User: How can a nanobody grip a helical surface where charged groups, which are costly to strip of water, lie among nonpolar side chains? My target is a DUF3839 domain-containing protein from Salmonella enterica.

Target: MTRNTIMKVNAAIRWHQQGEALKNNLENIACQCCDEDKEGDVYEIAMLIDHVNNGKKLKQIKLTLPGFAK

Starting nanobody: DVQLQESGGGLVQAGGSLRLSCAASGSSGPFALQGWWRQAPGKEREFVARIFLAGGIHLADSVKGRFTISIDSAENTLALQMNRLKPEDTAVYYCFAFRGGRYWGQGTQVTVSS

The two are predicted to dock like this:
Amino acid sequence: MTRNTIMKVNAAIRWHQQGEALKNNLENIACQCCDEDKEGDVYEIAMLIDHVNNGKKLKQIKLTLPGFAK
Amino acid sequence: DVQLQESGGGLVQAGGSLRLSCAASGSSGPFALQGWWRQAPGKEREFVARIFLAGGIHLADSVKGRFTISIDSAENTLALQMNRLKPEDTAVYYCFAFRGGRYWGQGTQVTVSS
Repeated sequence: MTRNTIMKVNAAIRWHQQGEALKNNLENIACQCCDEDKEGDVYEIAMLIDHVNNGKKLKQIKLTLPGFAK
Repeated sequence: DVQLQESGGGLVQAGGSLRLSCAASGSSGPFALQGWWRQAPGKEREFVARIFLAGGIHLADSVKGRFTISIDSAENTLALQMNRLKPEDTAVYYCFAFRGGRYWGQGTQVTVSS
């Protein structure tokens, strides 16, 4: 996932705790990725939705330091 | 273990309508997302529409206002209603679903003549 997408996902995990509200926010983030031509991020978010559907809790995703990115 | 089968393709005149359906078998749980892609001869496969489990919908700009994606809960089938068809909509339309990975149907031909 791109850094911006990870930040949005982490915010959703932190604020919505888990469950149905988390899934709704993950879907909103995935829809934004569709509009931004971030198709790979859509499928990575879909994997997270699968985990929530299977009763798994999501943890914060570590951000890689951008020492060489951009 | 998931098989997807499209139906409803065919030949239609410009301005006409078609409704595509997709049935899933071998599945024992919900898909995180489902949708439609299309491929015209000599072109790359392109996104058309998707619907997420909680009901979020995304449509390609080229089909907004003309196409509607839905899930028929009675039949448990994915549908694509295509209105005001243009020759540019001519393609093989693929059903797709996501659960732990991507699953594709075999495709159905849609041909729009002027």

Reply: In general, it must cover the nonpolar groups while giving buried polar ones a partner. None of these binders has been made or assayed, so structures and binding effects alike are predictions. Numbering is sequential along each chain, without an antibody scheme. Each variant is compared with the parent, the best design so far.

User: What do Ala54Lys and His58Asn in CDR2 do, with Gly100Ser in CDR3?

Reply: The starting design has no reliable pose, so its contacts are unknown. This variant underperforms in silico. It cannot be placed reliably either, leaving the loss unexplained.

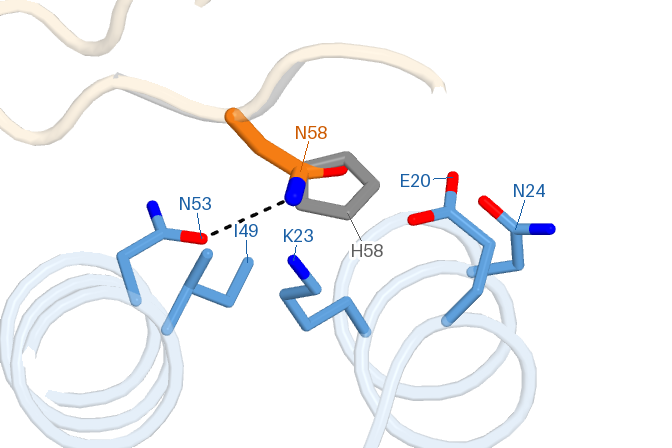
His58Asn near target Glu20, Lys23 and Asn24, with the old binder laid onto the new pose, the old side chain gray, the new orange and target residues blue. Here and below, any dashes link polar atoms that lie close in one sampled model; only those that persist from model to model count as bonds in the text.

User: And Ala54Ser alone?

Reply: Again, the alanine has no known partners. Predicted binding is about the same, and the parent stays. A pose does emerge, with Ser54 hydrogen-bonding to target Asn24 and Glu27.

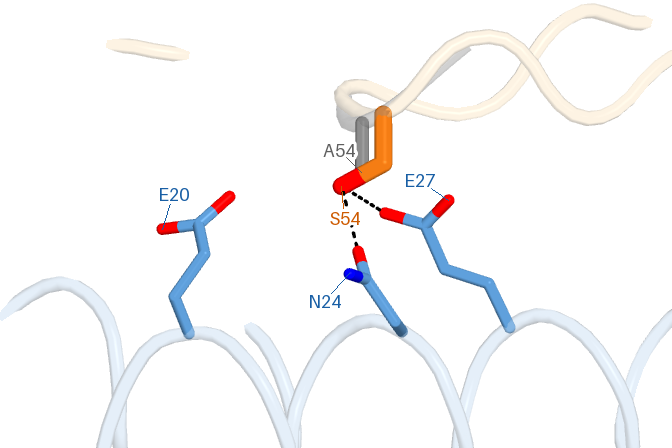
Ala54Ser beside target Glu20, Asn24 and Glu27.

User: What about Gly56Asn, also in CDR2?

Reply: The glycine's contacts are likewise unknown. The mutation is predicted to improve binding, and this variant becomes the parent. Asn56 hydrogen-bonds to target Asn24 and Glu27 and rests against the latter. Its amide, both donor and acceptor, probably helps anchor the loop.

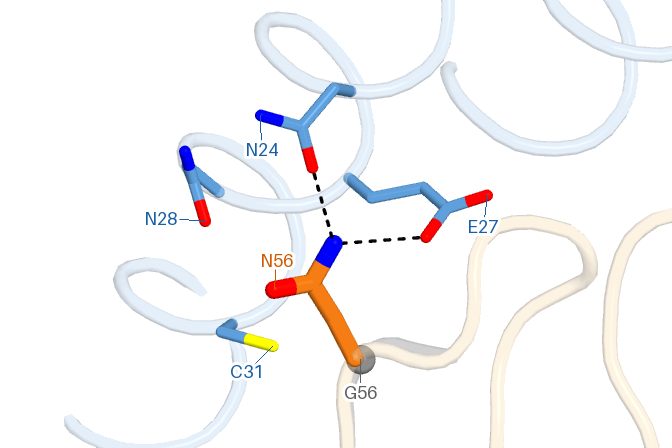
Gly56Asn with target Asn24, Glu27 and Asn28.

User: How do Phe52Ile, Leu53Phe and His58Ile fare together?

Reply: In the parent's CDR2, Phe52 lies against target Glu27, Ala30 and Cys31, and the Leu53 backbone hydrogen-bonds to that glutamate. His58 touches target Cys34 and hydrogen-bonds to Asp35. The variant is expected to be a weaker binder. It lacks a dependable pose, and losing either ring could contribute.

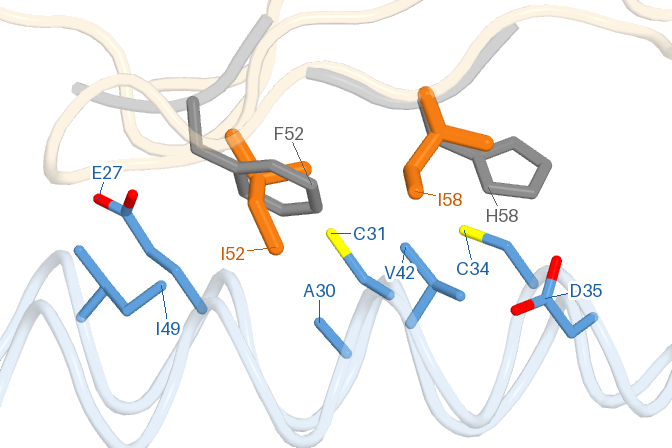
Phe52Ile and His58Ile laid onto the parent's pose, near target Ala30, Cys31 and Asp35.

User: What if the only mutation is Phe52His?

Reply: This replaces the ring covering target Glu27, Ala30 and Cys31. The variant is far less likely to bind, by the model. No clear pose remains, and histidine may be too small and polar for that patch.

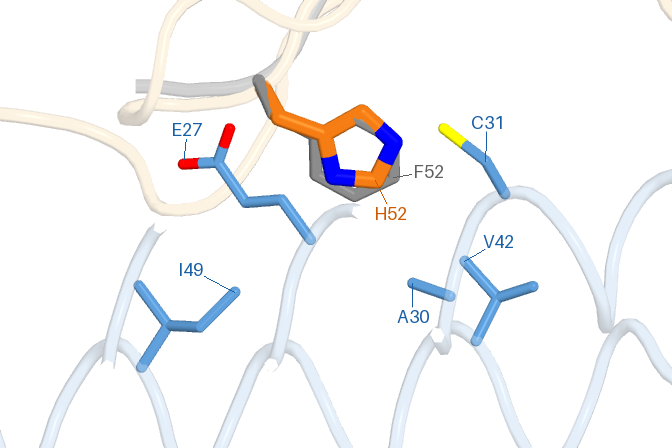
Phe52His overlaid on the parent's pose, with target Glu27, Ala30 and Cys31.

User: And Asn56Asp?

Reply: The parent's amide bonds to target Asn24 and Glu27. Replacing it is predicted to impair binding severely. The placement becomes uncertain, plausibly because aspartate removes a hydrogen-bond donor and brings negative charge toward the glutamate.

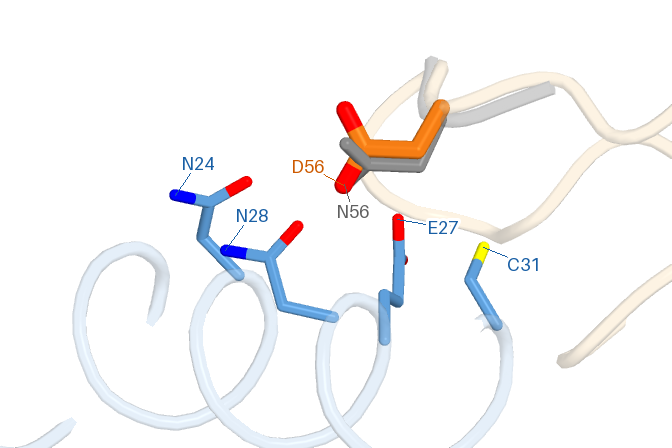
Asn56Asp set on the parent's pose, beside target Asn24 and Glu27.

User: What happens with Ala32Met, Leu53Tyr and Gly55Asn?

Reply: Ala32 in CDR1 nestles against target Ala46 and Ile49. The Leu53 backbone bonds to target Glu27, which Gly55 only grazes. The variant underperforms badly in silico, with no trustworthy pose. Methionine may crowd the alanine's space, but its effect is not isolated.

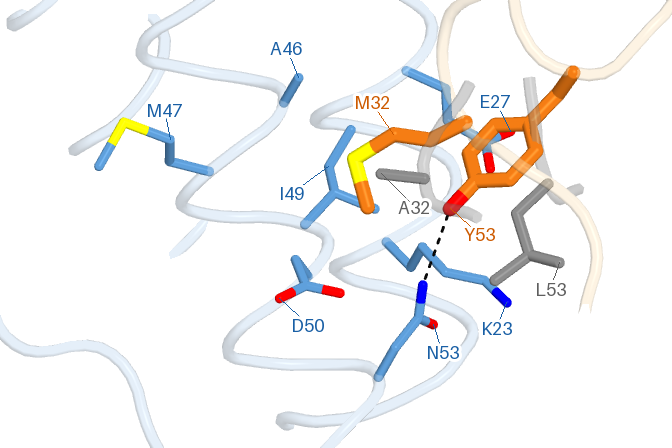
Ala32Met and Leu53Tyr with target Glu27, Ala46 and Ile49.

User: What does Ala54Gly do?

Reply: Ala54 bonds to target Glu27 through its backbone. The variant is about as likely to bind, by the model, and is not carried forward. Glycine keeps that bond, suggesting that the methyl group adds little.

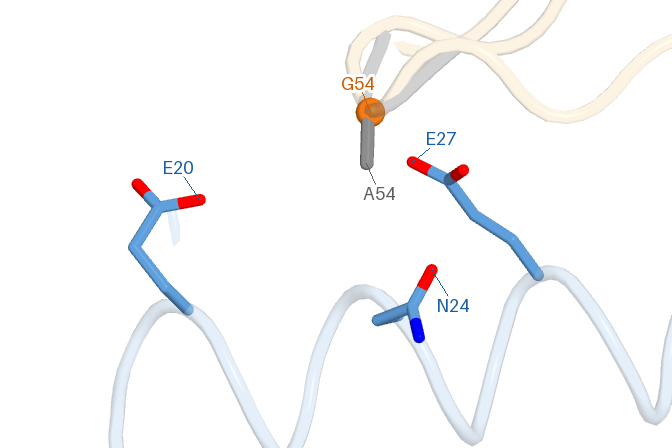
Ala54Gly near target Glu20, Asn24 and Glu27.

User: And Leu53Lys?

Reply: Leu53 also meets target Glu27 through its backbone. This variant is expected to be a much weaker binder. It has no settled pose, and a backbone contact does not explain the loss, though repulsion from nearby target Lys23 might.

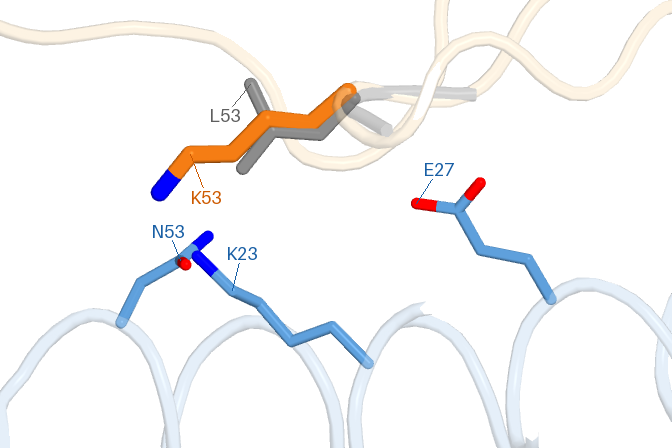
Leu53Lys laid onto the parent's pose, with target Lys23, Glu27 and Asn53.

User: How about Arg50His, Arg99Tyr and Arg102Ala?

Reply: Arg50 in CDR2 forms a salt bridge with target Glu39 and lies along Cys34 and Val42. In CDR3, Arg99 brushes target Asp50, while Arg102 leans on target Tyr43. Together the mutations are predicted to impair binding. The pose is unresolved, but losing the salt bridge is one plausible cause.

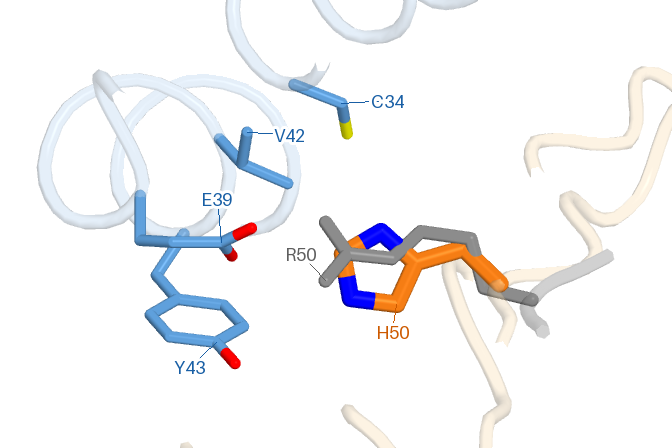
Arg50His among target Cys34, Glu39 and Val42.

User: What about Asn56Lys, Gly100Phe and Arg102Met?

Reply: Asn56 bonds to target Asn24 and Glu27, the Gly100 backbone bonds to target Asp50, and Arg102 contacts target Tyr43. By the model, binding becomes far less likely. No convincing pose appears, perhaps because contacts in two loops are disturbed at once.

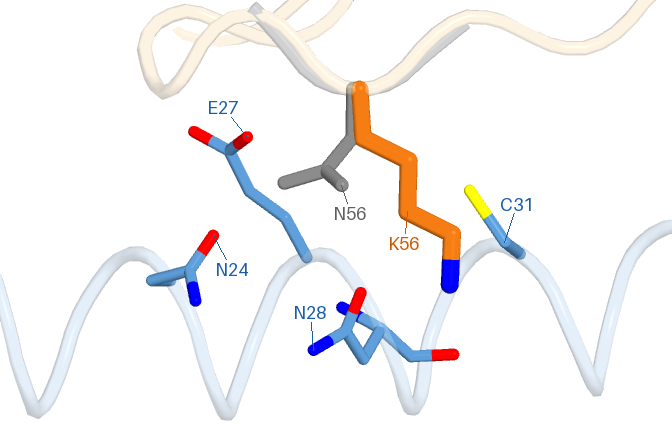
Asn56Lys overlaid on the parent's pose, near target Asn24 and Glu27.

User: And Phe96Met with Phe98Thr, in CDR3?

Reply: Both rings press on target Tyr43, and Phe98 also covers target Ala46 and Met47. The pair underperforms in silico. New contacts cannot be assigned, but the replacements probably cover this nonpolar patch less well.

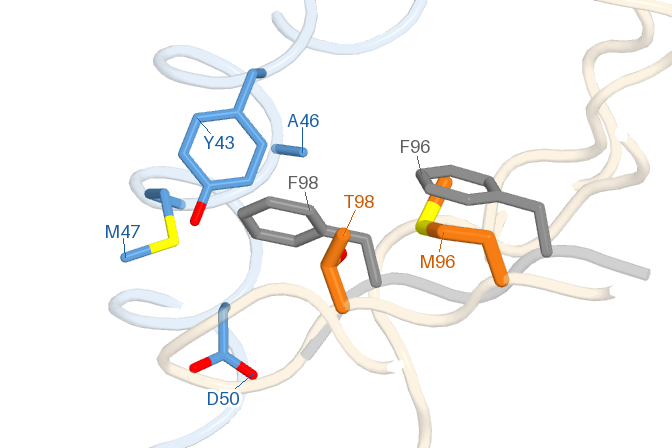
Phe96Met and Phe98Thr with target Tyr43, Ala46 and Met47.

User: What comes of Phe52Asp, Gly55Leu and Gly101Val?

Reply: Phe52 sits on target Glu27, Ala30 and Cys31, while Gly55 and CDR3's Gly101 skim target Glu27 and Met47, respectively. A much weaker binder is expected, and no firm pose is found. A carboxylate seems ill suited to the ring's place, though losing the glycines could also strain the loops.

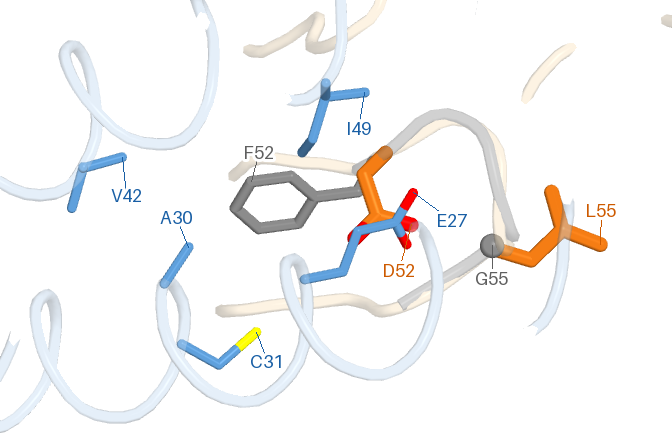
Phe52Asp and Gly55Leu set on the parent's pose, beside target Glu27, Ala30 and Cys31.

User: How about Leu53Glu with Ala54Ser?

Reply: Both old residues reach target Glu27 only through backbone hydrogen bonds. This variant greatly outperforms the parent in silico and replaces it. Those bonds persist, and Ser54 adds a side-chain bond to the same glutamate. Glu53 forms a salt bridge with target Lys23 and a hydrogen bond with target Asn53, despite the like charge of target Glu20 nearby. Binder Pro30 also settles against target Asn53. The added polar pairing probably helps, but neither mutation is isolated in this parent.

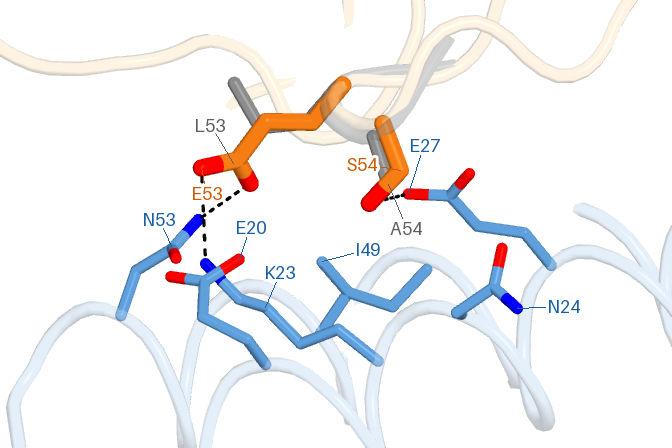
Leu53Glu and Ala54Ser with target Glu20, Lys23, Glu27 and Asn53.

User: What do Leu33Phe, Glu53Gly and His58Arg do?

Reply: Leu33 in CDR1 touches target Ala46, the Glu53 side chain pairs with target Lys23 and Asn53, and His58 meets target Cys34 and Asp35. The variant is expected to be a stronger binder and becomes the parent. Phe33 spans target Val42, Tyr43 and Ala46. Arg58 runs along target Cys31 and Cys34 and forms a salt bridge with Asp35, while binder Phe52 now reaches target Ile49. Gly53 keeps only the backbone bond to target Glu27. Broader packing, the new salt bridge and less repulsion from target Glu20 may together outweigh the lost pairings.

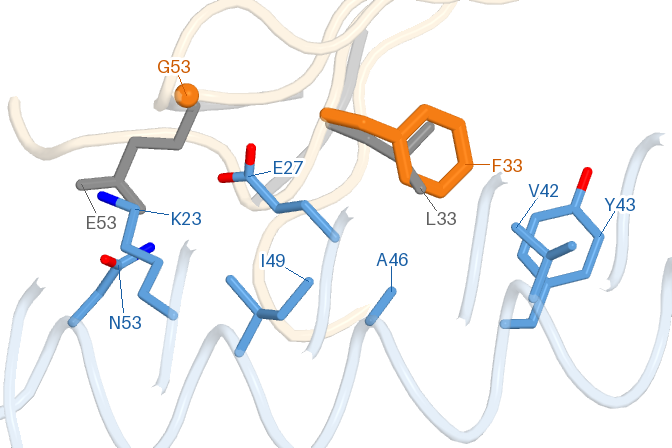
Glu53Gly and Leu33Phe with target Lys23, Glu27, Val42, Tyr43 and Ala46.

User: And Phe31Ile with Ser54Gly?

Reply: Phe31 in CDR1 has only glancing contact with target Asn53, and Ser54 bonds to target Glu27 through both backbone and hydroxyl. The mutations are predicted to impair binding sharply. Ile31 retains the faint contact, and Gly54 only the backbone bond. The missing hydroxyl is a likely contributor, as is a floppier run of glycines, but an effect at position 31 cannot be excluded.

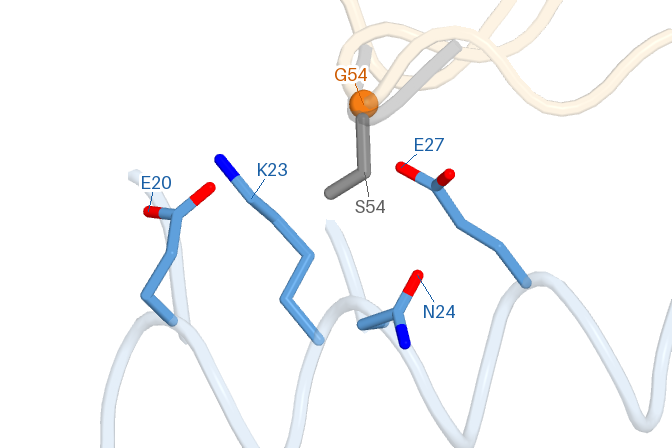
Ser54Gly near target Asn24 and Glu27.

User: What about Phe33Trp?

Reply: Phe33 fits against target Val42, Tyr43 and Ala46. In silico, tryptophan underperforms by a wide margin. The binder loses its defined pose, suggesting that the larger ring does not fit.

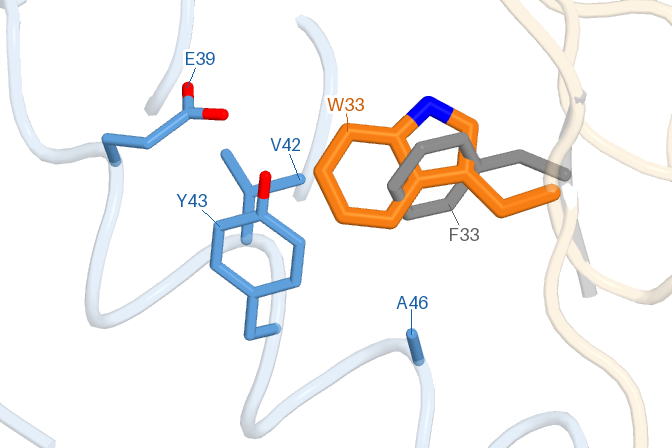
Phe33Trp laid onto the parent's pose, with target Val42, Tyr43 and Ala46.

User: And Gly53Leu, Ser54Ala and Asn56Gly?

Reply: These restore starting residues at positions that all hydrogen-bond to target Glu27, with Asn56 also bonding to target Asn24. The variant is much less likely to bind, by the model, and has no credible pose. Phe33 and Arg58 apparently cannot compensate for this altered loop, which lacks both hydroxyl and amide.

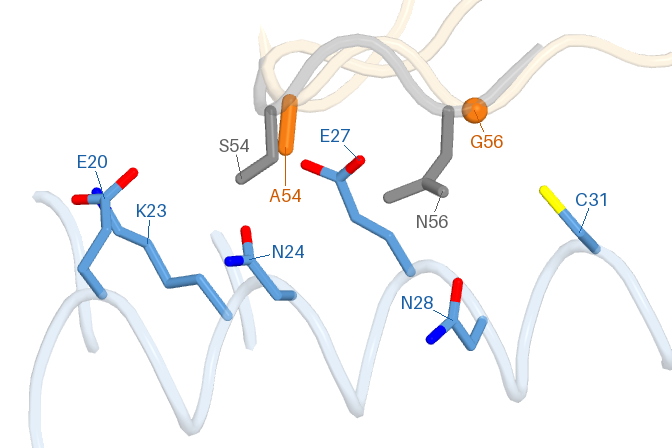
Ser54Ala and Asn56Gly beside target Asn24, Glu27 and Asn28.

User: Which design is best overall?

Reply: It is the one carrying Leu33Phe, Leu53Gly, Ala54Ser, Gly56Asn and His58Arg relative to the start. It is expected to be a far stronger binder than the starting nanobody, although confidence in its modelled interface is only moderate.

Final design: DVQLQESGGGLVQAGGSLRLSCAASGSSGPFAFQGWWRQAPGKEREFVARIFGSGNIRLADSVKGRFTISIDSAENTLALQMNRLKPEDTAVYYCFAFRGGRYWGQGTQVTVSS

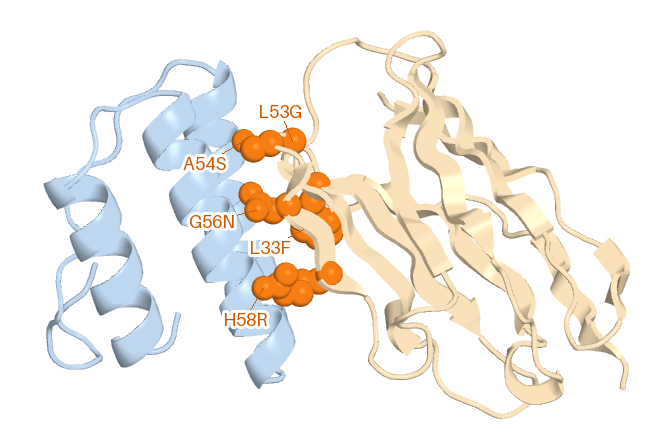
The whole final complex, with the target pale blue, the binder pale orange and side chains that differ from the start as orange spheres.

User: What does this target want from a binder?

Reply: The predictions favor a CDR2 that surrounds target Glu27 with hydrogen bonds, from the backbone at 53 and 54 and the neutral side chains of Ser54 and Asn56. They also favor positive residues facing acids, with binder Arg50 at target Glu39 and binder Arg58 at target Asp35. The binder's Gly100 backbone meets target Asp50.

For nonpolar surfaces, they favor phenylalanine: Phe52 over target Ala30, Cys31 and Ile49, and Phe33, Phe96 and Phe98 around target Tyr43, with a small Ala32 alongside. Several of these preferences rest on combined mutations. The clearest things to avoid, from single mutations predicted to impair binding, are histidine at binder position 52, lysine at 53, aspartate at 56 and the bulk of tryptophan at 33.